User: The target is the addiction module toxin RelE from an unclassified Candidatus Omnitrophota bacterium, and the binder is an antibody Fv, a VH paired with a VL.
Target sequence: MLNYYENFLVYKGAHYAVYFHAETKDSSIVNEYFERCDDVAQASLLFLVKTMADIGHIYNENKFRIEDRQNKIYCFKPREERFFCFFFTGKKIIITSAYTKKKQKLDRHELKKAIQIRREYSS
Starting VH and VL: VH: DVQLQESGPGLVKPSQSLSLTCSVTGYSNTYGYRDSWIRQFPGNKLEWMGYIRYSDRKDFNPSLKSRFSITRDTSKNQFFLKLNSVTTEDTATYYCTRHRLKGGIMEFWGQGTSVTVSS VL: DIQLTQTTSSLSASLGDRVTISCRASQDLGFAVNWYQQKPDGTVKLLIYYIGMLASGVPSRFTASGSGRDYSLAISNLEQEDIATYFCQQFEEDPKTFGGGTKLEIK

This is the structural model for those sequences.
């Protein structure tokens, strides 16, 4: 059951459906991360997710941008949180993992985690 | 769907403690609930009292912090309010709420229970 | 604490009308604004969250908008079931606070 993300729908819009990656049918590490976020951070992510799902793009790179062109890893940037994601088949976006930004530069260890998670969808 | 129901005494004497139970039924989600208490005073004013997170962390309205507590029993899918040293100004309708995934909202509400603090 | 003011405490309108309920904040809220409906029997439900997102099961005749300090809820094609009190709520900072409510009557 490698498609456990289907149990963790975040929002379905006109252009995309957005999901959290899940390790089991009942657990998602990034969903648990999101649930521990404060109210404004949660709301900020959901606002960006809704915009992407309904409109199909976010041009403001302070809110959403590509972070690894080789593996096509993107990032939602709500407040100080960073939620990595990628575009999947069937007009889906999978949010792989997240962390709280503590430095100005991208955390490359966290980016590697997102890349590794995406590879599970290609194998 | 998720349903919430408050229960407890409708009358409490000043200086005593108010205890209320919220019972939650419907589908269960294993993660991400924040469970809250809201009260509505005579005259319609609503006050957020605080919530308990999935991790047992608690956040309270500063005006209530020393008197107010939230606890839970996950095996019974219940959470509880305790408000110490009540006065007539604590007379209100008390609502319990639960939300998941959507920070900053009160997504599902109980029916409310009326509590009068009176001699 | 952030104060939310709903200057209209009560309004009356006819079936089929469009009404607008205002909410003004003591500071900028950004998108951190929600709206609730309280029926006469005391039951409360979420209507709109994060400025303008409809909660599940809420008809599209409910809309909301705003920015900065000024927010509004609009109800078009008023129906009998819309008799209720409407509250705005902020979560930009704790404690979460509510407006004083606007009671809608239909006649």
């Amino acid at each position: 059951m490698l498609n456990y993300y289907e149990n963790f729908l975040v929002y379905k819009g006109a252009h995309y459906a957005v999901y959290f990656h899940a390790e089991t049918k009942d657990s998602s590490i990034v969903n648990e991360y999101f649930e521990r976020c404060d109210d404004v951070a949660q709301a900020s992510l959901l606002f960006l997710v809704k915009t992407m799902a309904d409109i199909g793009h976010i041009y403001n790179e302070n809110k959403f941008r590509i972070e690894d062109r080789q593996n096509k890893i993107y990032c939602f940037k709500p407040r100080e949180e960073r939620f990595f994601c990628f575009f999947f088949t069937g007009k889906k976006i999978i949010i792989t993992s997240a962390y709280t930004k503590k430095k100005q530069k991208l955390d490359r260890h966290e980016l590697k985690k997102a890349i590794q998670i995406r590879r599970e969808y290609s194998s | 769907d998720v349903q919430l129901q408050e229960s407890g005494p409708g009358l409490v004497k000043p200086s005593q403690s108010l205890s209320l139970t919220c019972s939650v039924t419907g589908y269960s989600n294993t993660y991400g609930y924040r469970d809250s208490w809201i009260r509505q005073f005579p005259g319609n004013k609503l006050e957020w009292m605080g919530y308990i997170r999935y991790s047992d962390r608690k956040d309270f309205n500063p005006s209530l912090k020393s008197r107010f507590s939230i606890t839970r029993d996950t095996s019974k899918n219940q959470f509880f309010l305790k408000l110490n040293s009540v006065t007539t100004e604590d007379t209100a309708t008390y609502y319990c709420t639960r939300h998941r995934l959507k920070g900053g909202i009160m997504e599902f509400w109980g029916q409310g229970t009326s509590v009068t603090v009176s001699s | 604490d952030i104060q939310l003011t709903q200057t209209t405490s009560s309004l009356s309108a006819s079936l089929g009308d469009r009404v607008t309920i205002s909410c003004r904040a003591s500071q900028d809220l950004g998108f951190a604004v929600n709206w609730y409906q309280q029926k006469p029997d005391g039951t409360v439900k979420l209507l709109i969250y994060y400025i303008g997102m409809l909660a599940s099961g809420v008809p599209s005749r409910f809309t909301a908008s705003g920015s900065g300090r000024d927010y509004s809820l609009a109800i078009s094609n008023l129906e009998q079931e819309d008799i209720a009190t409407y509250f705005c709520q902020q979560f930009e900072e704790d404690p979460k606070t509510f407006g004083g409510g606007t009671k809608l009557e239909i006649k």
Where does this antibody sit on the toxin?

Advisor: Mostly on a helical stretch of the target that mixes greasy and charged residues. In VH, Arg34 forms a salt bridge with target Asp39 and Tyr51 hydrogen-bonds to it. Leu101 packs on Phe34, Lys102 on Leu46, and the backbone of Gly103 hydrogen-bonds to Gln42. In VL, Phe31 and Tyr50 rest on Ala43, with Phe31 also on Ser44. Met53 packs on Phe47 and Lys50, and Phe91 on Asp39, Val40 and Ala43. Lys96 forms another salt bridge with Asp39, while Asp94 brings a like charge near it. Residues are numbered sequentially along each chain. The structures and binding effects discussed here are all computed predictions; none is a laboratory measurement.

User: Take leucine in place of VH Arg34, in CDR-H1, together with isoleucine in place of VH Leu101, in CDR-H3. Does the pair bring about stronger binding than the parent sequence?

Advisor: No, predicted binding weakens, and the parent sequence stays. Arg34 loses its charge, and with it, probably, the salt bridge to target Asp39. Leu101 packs on target Phe34 in the parent, but the mutant has no reliable modelled pose, so its new contacts are unknown and the two changes can't be separated.

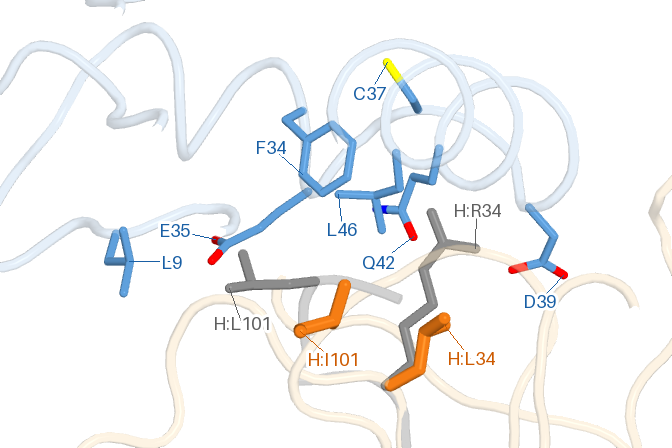
Close-up of VH Arg34 to leucine and Leu101 to isoleucine, the mutant laid onto the earlier pose, near target Phe34, Asp39 and Gln42; old side chains are gray, new ones orange and target residues blue. Only one of the repeated predictions is pictured each time, with dashes for its possible hydrogen bonds; only those that persist from model to model count as bonds in the text.

User: What happens to binding with methionine in place of VH Tyr51, in CDR-H2, and tyrosine in place of VL Phe31, in CDR-L1?

Advisor: It likely goes down, so neither change is kept. VH Tyr51 hydrogen-bonds to target Asp39, and methionine probably can't replace that polar contact. VL Phe31 packs on target Ala43 and Ser44; what tyrosine does there is unclear, because the model settles on no dependable pose.

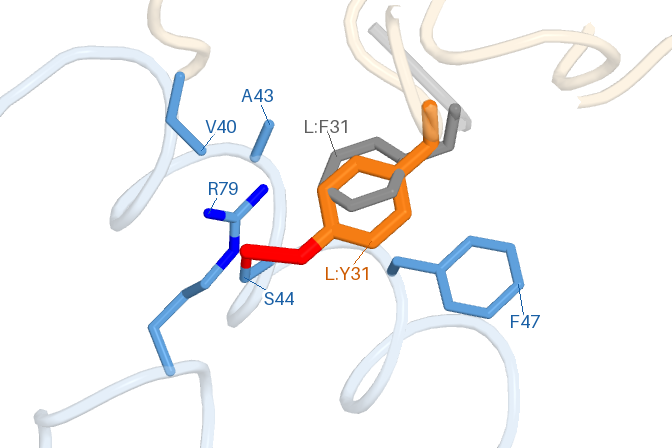
Close-up of VL Phe31 to tyrosine, near target Ala43, Ser44 and Phe47.

User: Now histidine in place of VH Tyr51, with serine in place of VH Gly103 in CDR-H3. Is that mutant an improvement or a regression?

Advisor: A regression, by prediction. The parent has Tyr51 hydrogen-bonded to target Asp39 and the Gly103 backbone hydrogen-bonded to target Gln42. The mutant's pose is too uncertain to show what becomes of either, so the contacts leave the result unexplained. The parent sequence stands.

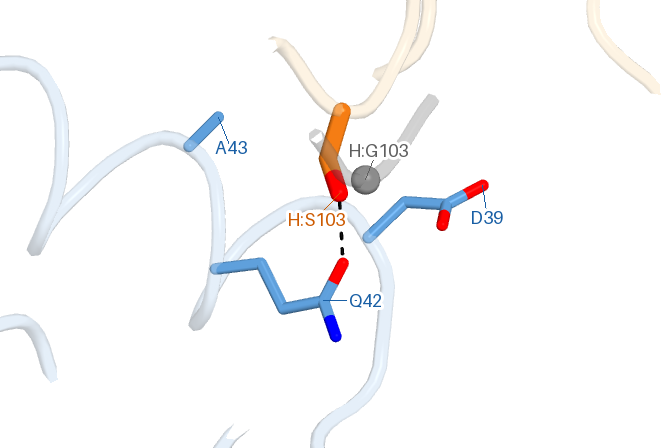
Close-up of VH Gly103 to serine, near target Asp39, Gln42 and Ala43.

User: Try lysine in place of VH Arg34 and phenylalanine in place of VH Gly104, in CDR-H3. Stronger binding than the parent sequence?

Advisor: Yes, much stronger binding is predicted, and this mutant becomes the parent sequence. Lys34 keeps the salt bridge with target Asp39 and adds a hydrogen bond to target Gln42. Gly104 makes only slight contact with Asp39, whereas Phe104 packs on it. VH Tyr51 now packs on Asp39 too, and VH Arg53 forms a salt bridge with it. More contact around that acid probably helps, but the two changes share the credit.

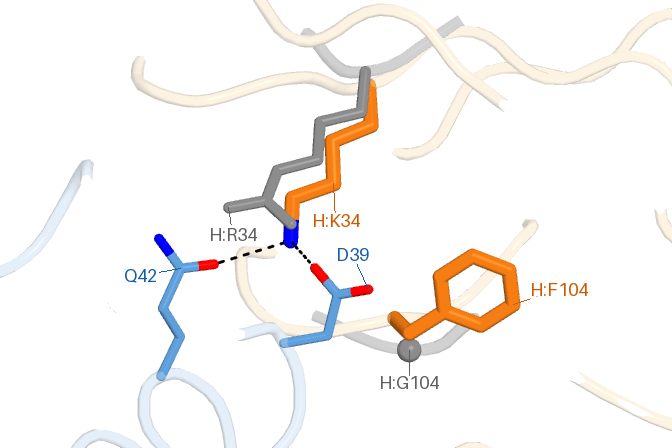
Close-up of VH Arg34 to lysine and Gly104 to phenylalanine, the old binder laid onto the new pose, near target Asp39 and Gln42.

User: What happens with isoleucine in place of VH Lys34 and lysine in place of VH Arg57, in CDR-H2?

Advisor: Binding likely goes down, and by a lot. Lys34 holds target Asp39 and Gln42, and the Arg57 side chain hydrogen-bonds to the backbone of target Arg36. Isoleucine has no charge to offer Asp39, a plausible part of the loss. No trustworthy pose shows the replacements' contacts, and the parent sequence is unchanged.

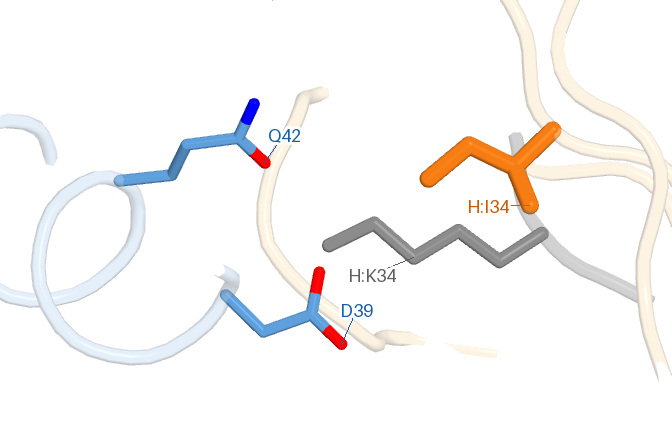
Close-up of VH Lys34 to isoleucine, near target Asp39 and Gln42.

User: And tryptophan in place of VH Tyr51 with phenylalanine in place of VH Arg57: improvement or regression?

Advisor: A regression in the predictions, so the parent sequence remains. Trp51 only grazes target Asp39, losing Tyr51's hydrogen bond and packing, and Phe57 finds no lasting contact in place of Arg57's bond to the Arg36 backbone. CDR-H3 also shifts: Lys102 trades target Leu46 for Val10 and Asn31, while Gly103 loses Gln42 and Phe104 loses Asp39. VH Asp59 ends up near Asp39, a like charge. Tryptophan is aromatic but bulkier than tyrosine, which may disturb the fit.

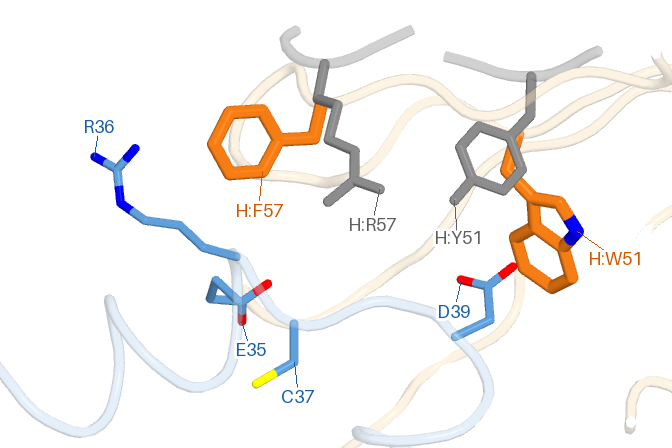
Close-up of VH Tyr51 to tryptophan and Arg57 to phenylalanine, near target Arg36 and Asp39.

User: Does lysine in place of VH Arg53, in CDR-H2, with leucine in place of VL Phe31 give stronger binding?

Advisor: No, the prediction is weaker binding, and both changes are dropped. The Arg53 side chain hydrogen-bonds to the backbone of target Glu35 and Cys37 and forms a salt bridge with Asp39; Lys53 holds nothing steadily. Lysine keeps the charge but has fewer hydrogen-bonding groups, which may be why. Leu31 still packs on target Ala43, exchanging Ser44 for Phe47. VH Arg57 also comes close to target Arg36, a like charge.

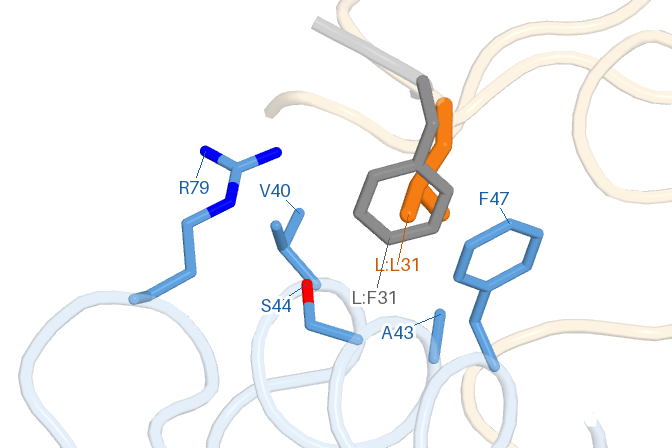
Close-up of VL Phe31 to leucine, near target Ala43, Ser44 and Phe47.

User: What about serine in place of VH Gly103 again, this time with leucine in place of VL Lys96, in CDR-L3?

Advisor: Binding likely drops sharply, leaving the parent sequence in place. Lys96 forms a salt bridge with target Asp39, which uncharged leucine cannot make; that is a likely contributor. The Gly103 backbone bonds to target Gln42 in the parent, but the mutant's pose is too unsure to say what Ser103 does.

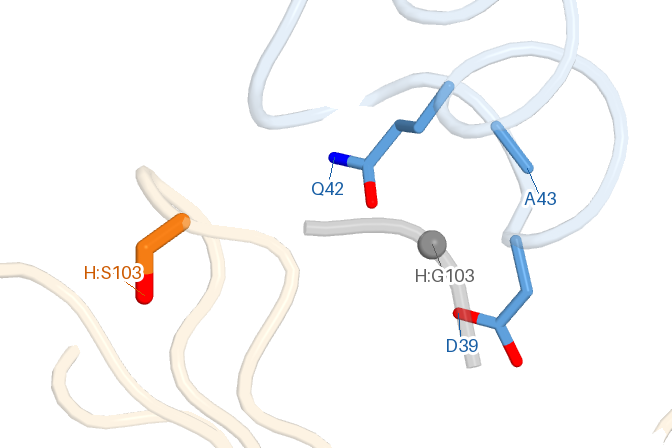
Close-up of VH Gly103 to serine, the mutant laid onto the earlier pose, near target Asp39, Gln42 and Ala43.

User: Glycine in place of VH Arg57 and leucine in place of VL Tyr50, in CDR-L2: improvement or regression?

Advisor: A predicted regression; the parent sequence holds. Gly57 has no side chain to reach the target Arg36 backbone as Arg57 does, which may contribute. Leu50 packs on target Ala43, just as Tyr50 does. In CDR-H3, Lys102, Gly103 and Phe104 lose their contacts with target Leu46, Gln42 and Asp39.

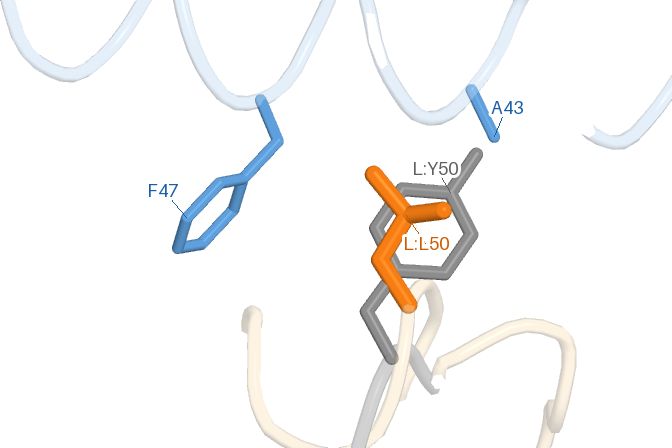
Close-up of VL Tyr50 to leucine, near target Ala43 and Phe47.

User: Would asparagine in place of VH Arg53, plus aspartate in place of VL Glu92 in CDR-L3, bind more strongly?

Advisor: No, much weaker binding is predicted, and nothing carries forward. Arg53 binds the backbone of target Glu35 and Cys37 as well as Asp39, and VL Glu92 forms a salt bridge with target Arg79. Neutral asparagine cannot keep the charge pairing with Asp39, a probable factor. The modelled pose is too doubtful to show the new contacts or divide the blame.

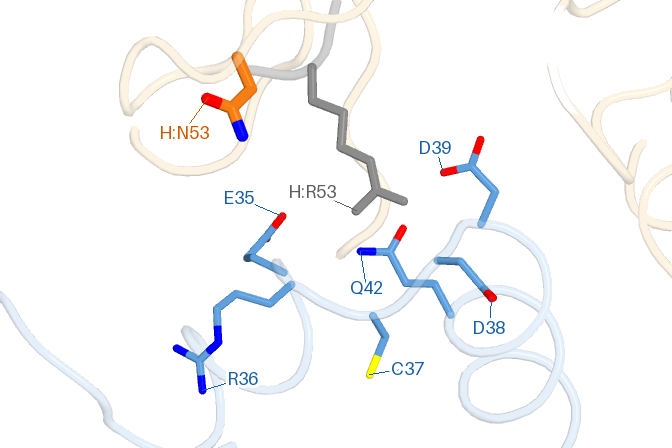
Close-up of VH Arg53 to asparagine, near target Glu35, Cys37 and Asp39.

User: What happens when aspartate in place of VL Glu92 is combined with alanine in place of VH Gly32, in CDR-H1?

Advisor: Binding likely falls a long way, so the parent sequence stays. Asp92 loses the salt bridge with target Arg79 and merely brushes Val40; its charge is the same, but its side chain is shorter and may not reach. Gly32 has only a faint contact with target Glu35, and Ala32 has no steady one.

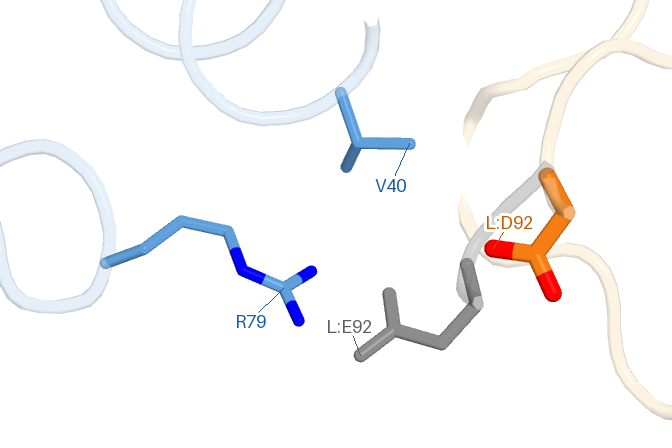
Close-up of VL Glu92 to aspartate, near target Val40 and Arg79.

User: In CDR-L2, take leucine in place of VL Tyr50 and glutamine in place of VL Met53. Improvement or regression?

Advisor: Neither; it is predicted to perform on par, and the parent sequence is retained. Leu50 packs on target Ala43 and adds Phe47, while Gln53 packs on Phe47 rather than Lys50. In VH, Lys102 swaps target Leu46 for a hydrogen bond to Asn31, the Gly103 backbone moves from Gln42 to the backbone of Val10, and Phe104 leaves Asp39. Gains and losses may roughly cancel.

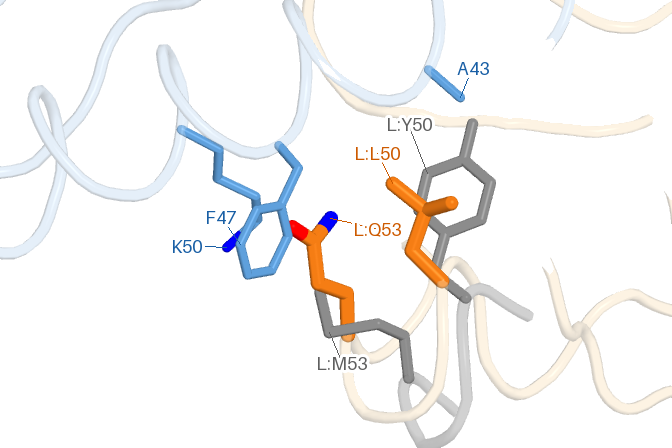
Close-up of VL Tyr50 to leucine and Met53 to glutamine, near target Ala43, Phe47 and Lys50.

User: Does asparagine in place of VH Gly32 with serine in place of VH Arg53 strengthen binding?

Advisor: No, binding is expected to weaken, and the parent sequence stands. There are new hydrogen bonds: Asn32 to target Asn31, and Ser53 to target Glu35. VH Tyr54 also reaches Asn31 and Glu35, and VH Ser55 bonds to Glu35. But Arg53's salt bridge with Asp39 goes, as do both of Tyr51's contacts there and the Gly103 backbone bond to Gln42. Neutral hydrogen bonds probably don't make up for the lost charge pairing.

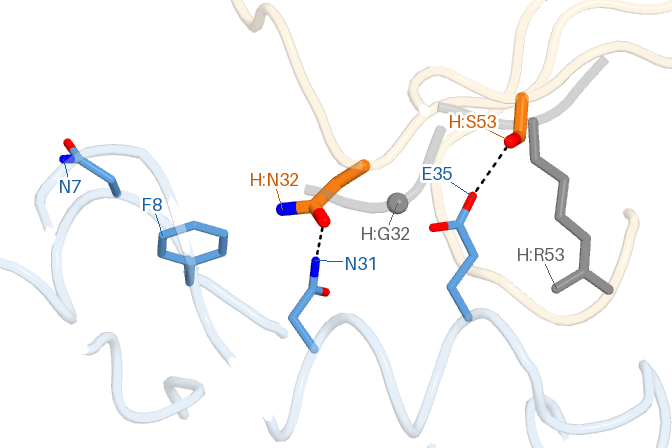
Close-up of VH Gly32 to asparagine and Arg53 to serine, the old binder laid onto the new pose, near target Asn31 and Glu35.

User: Three changes now: histidine in place of VH Tyr31 in CDR-H1, phenylalanine in place of VH Lys34, and glutamate in place of VL Phe91 in CDR-L3. What happens?

Advisor: Binding likely goes down severely, and all three are discarded. Tyr31 lightly touches target Phe8, Asn31 and Glu35; Lys34 holds Asp39 and Gln42; Phe91 packs on Asp39, Val40 and Ala43. Swapping Lys34 for a neutral residue and Phe91 for an acid probably leaves Asp39 poorly matched. With no firm pose, the shares can't be assigned.

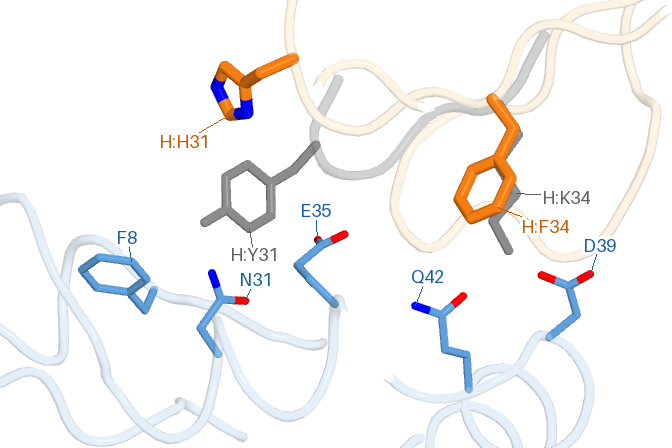
Close-up of VH Tyr31 to histidine and Lys34 to phenylalanine, the mutant laid onto the earlier pose, near target Phe8, Asp39 and Gln42.

User: Leucine in place of VH Lys102, in CDR-H3, with serine in place of VH Gly103: improvement or regression?

Advisor: An improvement, by prediction, and the mutant becomes the parent sequence. Lys102 packs on target Phe34 and Leu46; Leu102 packs on Val10, Phe20 and Phe34, a greasy setting that probably suits it better than a charged side chain. Ser103 pairs backbone to backbone with Val10 instead of bonding to Gln42. VH Leu101 gains Leu46 and VH Tyr31 the backbone of Asn7, though Phe104 loses Asp39. Serine 103 also appears in two weaker mutants, so it earns no separate credit.

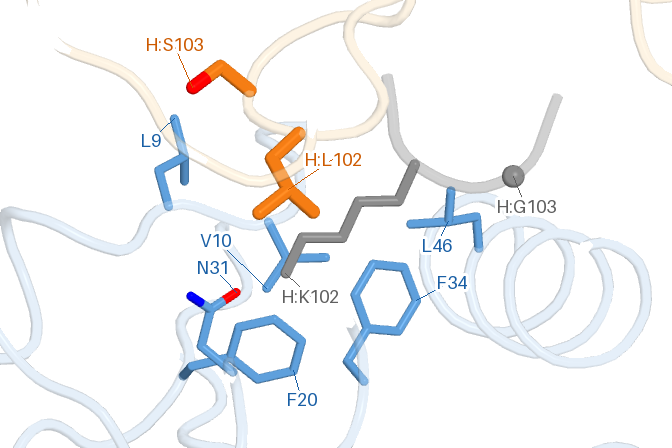
Close-up of VH Lys102 to leucine and Gly103 to serine, the old binder laid onto the new pose, near target Val10, Phe20 and Phe34.

User: Does glutamate in place of VH Ser55, in CDR-H2, with serine in place of VL Glu93 and phenylalanine in place of VL Asp94, both in CDR-L3, bring stronger binding?

Advisor: Yes, stronger binding is predicted, and all three changes join the parent sequence. Ser55 contacts target Glu35, while Glu55 forms a salt bridge with target Arg36. Asp94 sits near Asp39 with a like charge; Phe94 removes that charge without making a steady contact. Position 93 touches nothing steadily before or after. VH Tyr54 gains packing on Glu32 and Arg36, and VH Leu101 on Gln42. Better-matched charges are a likely reason, though no mutant isolates any one change.

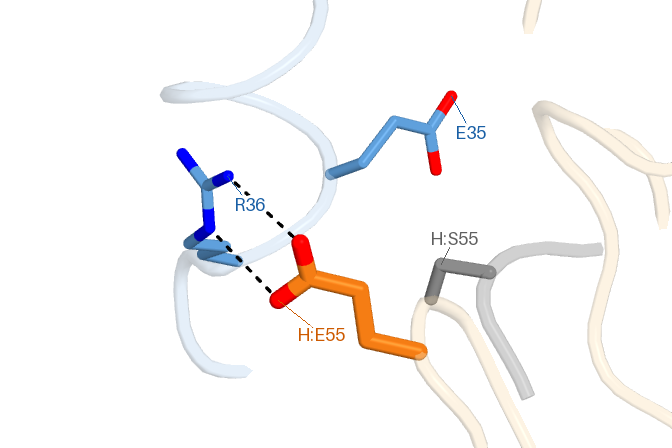
Close-up of VH Ser55 to glutamate, near target Glu35 and Arg36.

User: What happens with isoleucine in place of VL Met53 and tyrosine in place of VL Lys96?

Advisor: Binding likely goes down markedly, so the parent sequence is kept. Ile53 still packs on target Phe47 and Lys50 but loses Leu46. Tyr96 hydrogen-bonds to and packs on Asp39, yet the salt bridge is gone, and a neutral side chain probably can't replace it. VH Glu55 also loses Arg36 and ends up near Glu35, a like charge, while VH Tyr54 loses Glu32 and Arg36. VL Phe31 packs on Ala43 and Ser44.

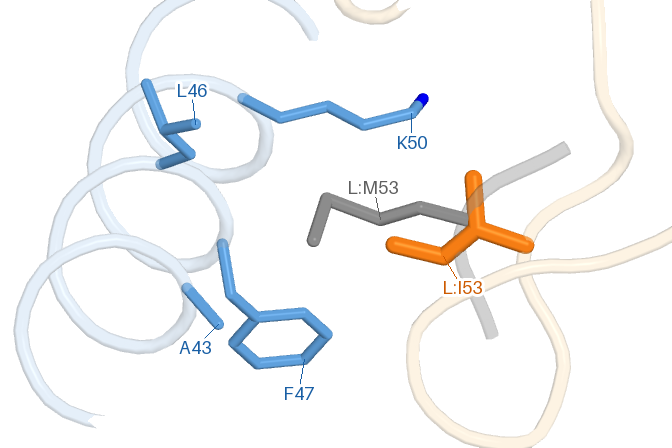
Close-up of VL Met53 to isoleucine, near target Leu46, Phe47 and Lys50.

User: Which design is best overall?

Advisor: The parent sequence as it now stands, predicted to bind far better than the starting antibody. It carries Lys34, Glu55, Leu102, Ser103 and Phe104 in VH, and Ser93 and Phe94 in VL.
Best VH and VL: VH: DVQLQESGPGLVKPSQSLSLTCSVTGYSNTYGYKDSWIRQFPGNKLEWMGYIRYEDRKDFNPSLKSRFSITRDTSKNQFFLKLNSVTTEDTATYYCTRHRLLSFIMEFWGQGTSVTVSS VL: DIQLTQTTSSLSASLGDRVTISCRASQDLGFAVNWYQQKPDGTVKLLIYYIGMLASGVPSRFTASGSGRDYSLAISNLEQEDIATYFCQQFESFPKTFGGGTKLEIK

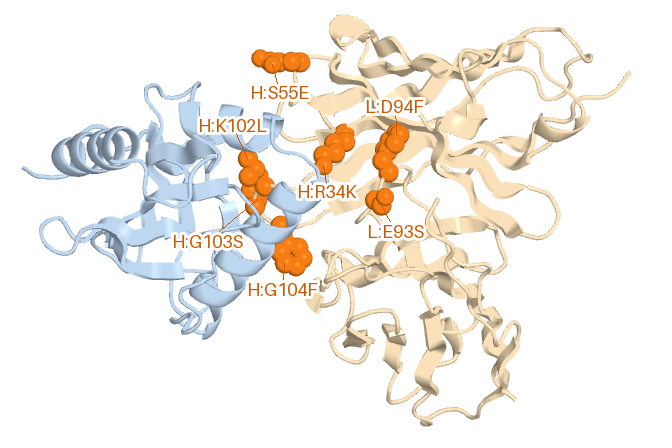
The whole final complex, target pale blue and binder pale orange, with the side chains that differ from the start as orange spheres.

User: So what does this target want from a binder?

Advisor: Above all, the predictions favor positive charge around target Asp39. VH position 34 wants a basic residue: every greasy replacement there comes with weaker predicted binding. VL 96 wants lysine, since leucine and tyrosine both accompany large losses. VH 53 wants arginine specifically, as even lysine loses its contacts. Tyrosine at VH 51 adds a hydrogen bond and packing on the same acid, and none of its three replacements fares well.

Around this center, the predictions favor greasy side chains at VH 101 and 102, facing target Val10, Phe20, Phe34 and Leu46, with Phe104 now on Tyr11. On the VL side, Phe31, Phe91 and Met53 cover target Val40, Ala43, Leu46 and Phe47. Position 50 looks more forgiving, since leucine with Gln53 holds level. At the edges, acids suit the target's arginines: VH Glu55 meets Arg36, and VL Glu92 meets Arg79, where the shorter aspartate does poorly in both mutants that carry it.

What to avoid is neutralizing the basic residues that face Asp39, or placing acids beside it. Most of these changes are tested in combination, so the lessons for single positions remain inferences.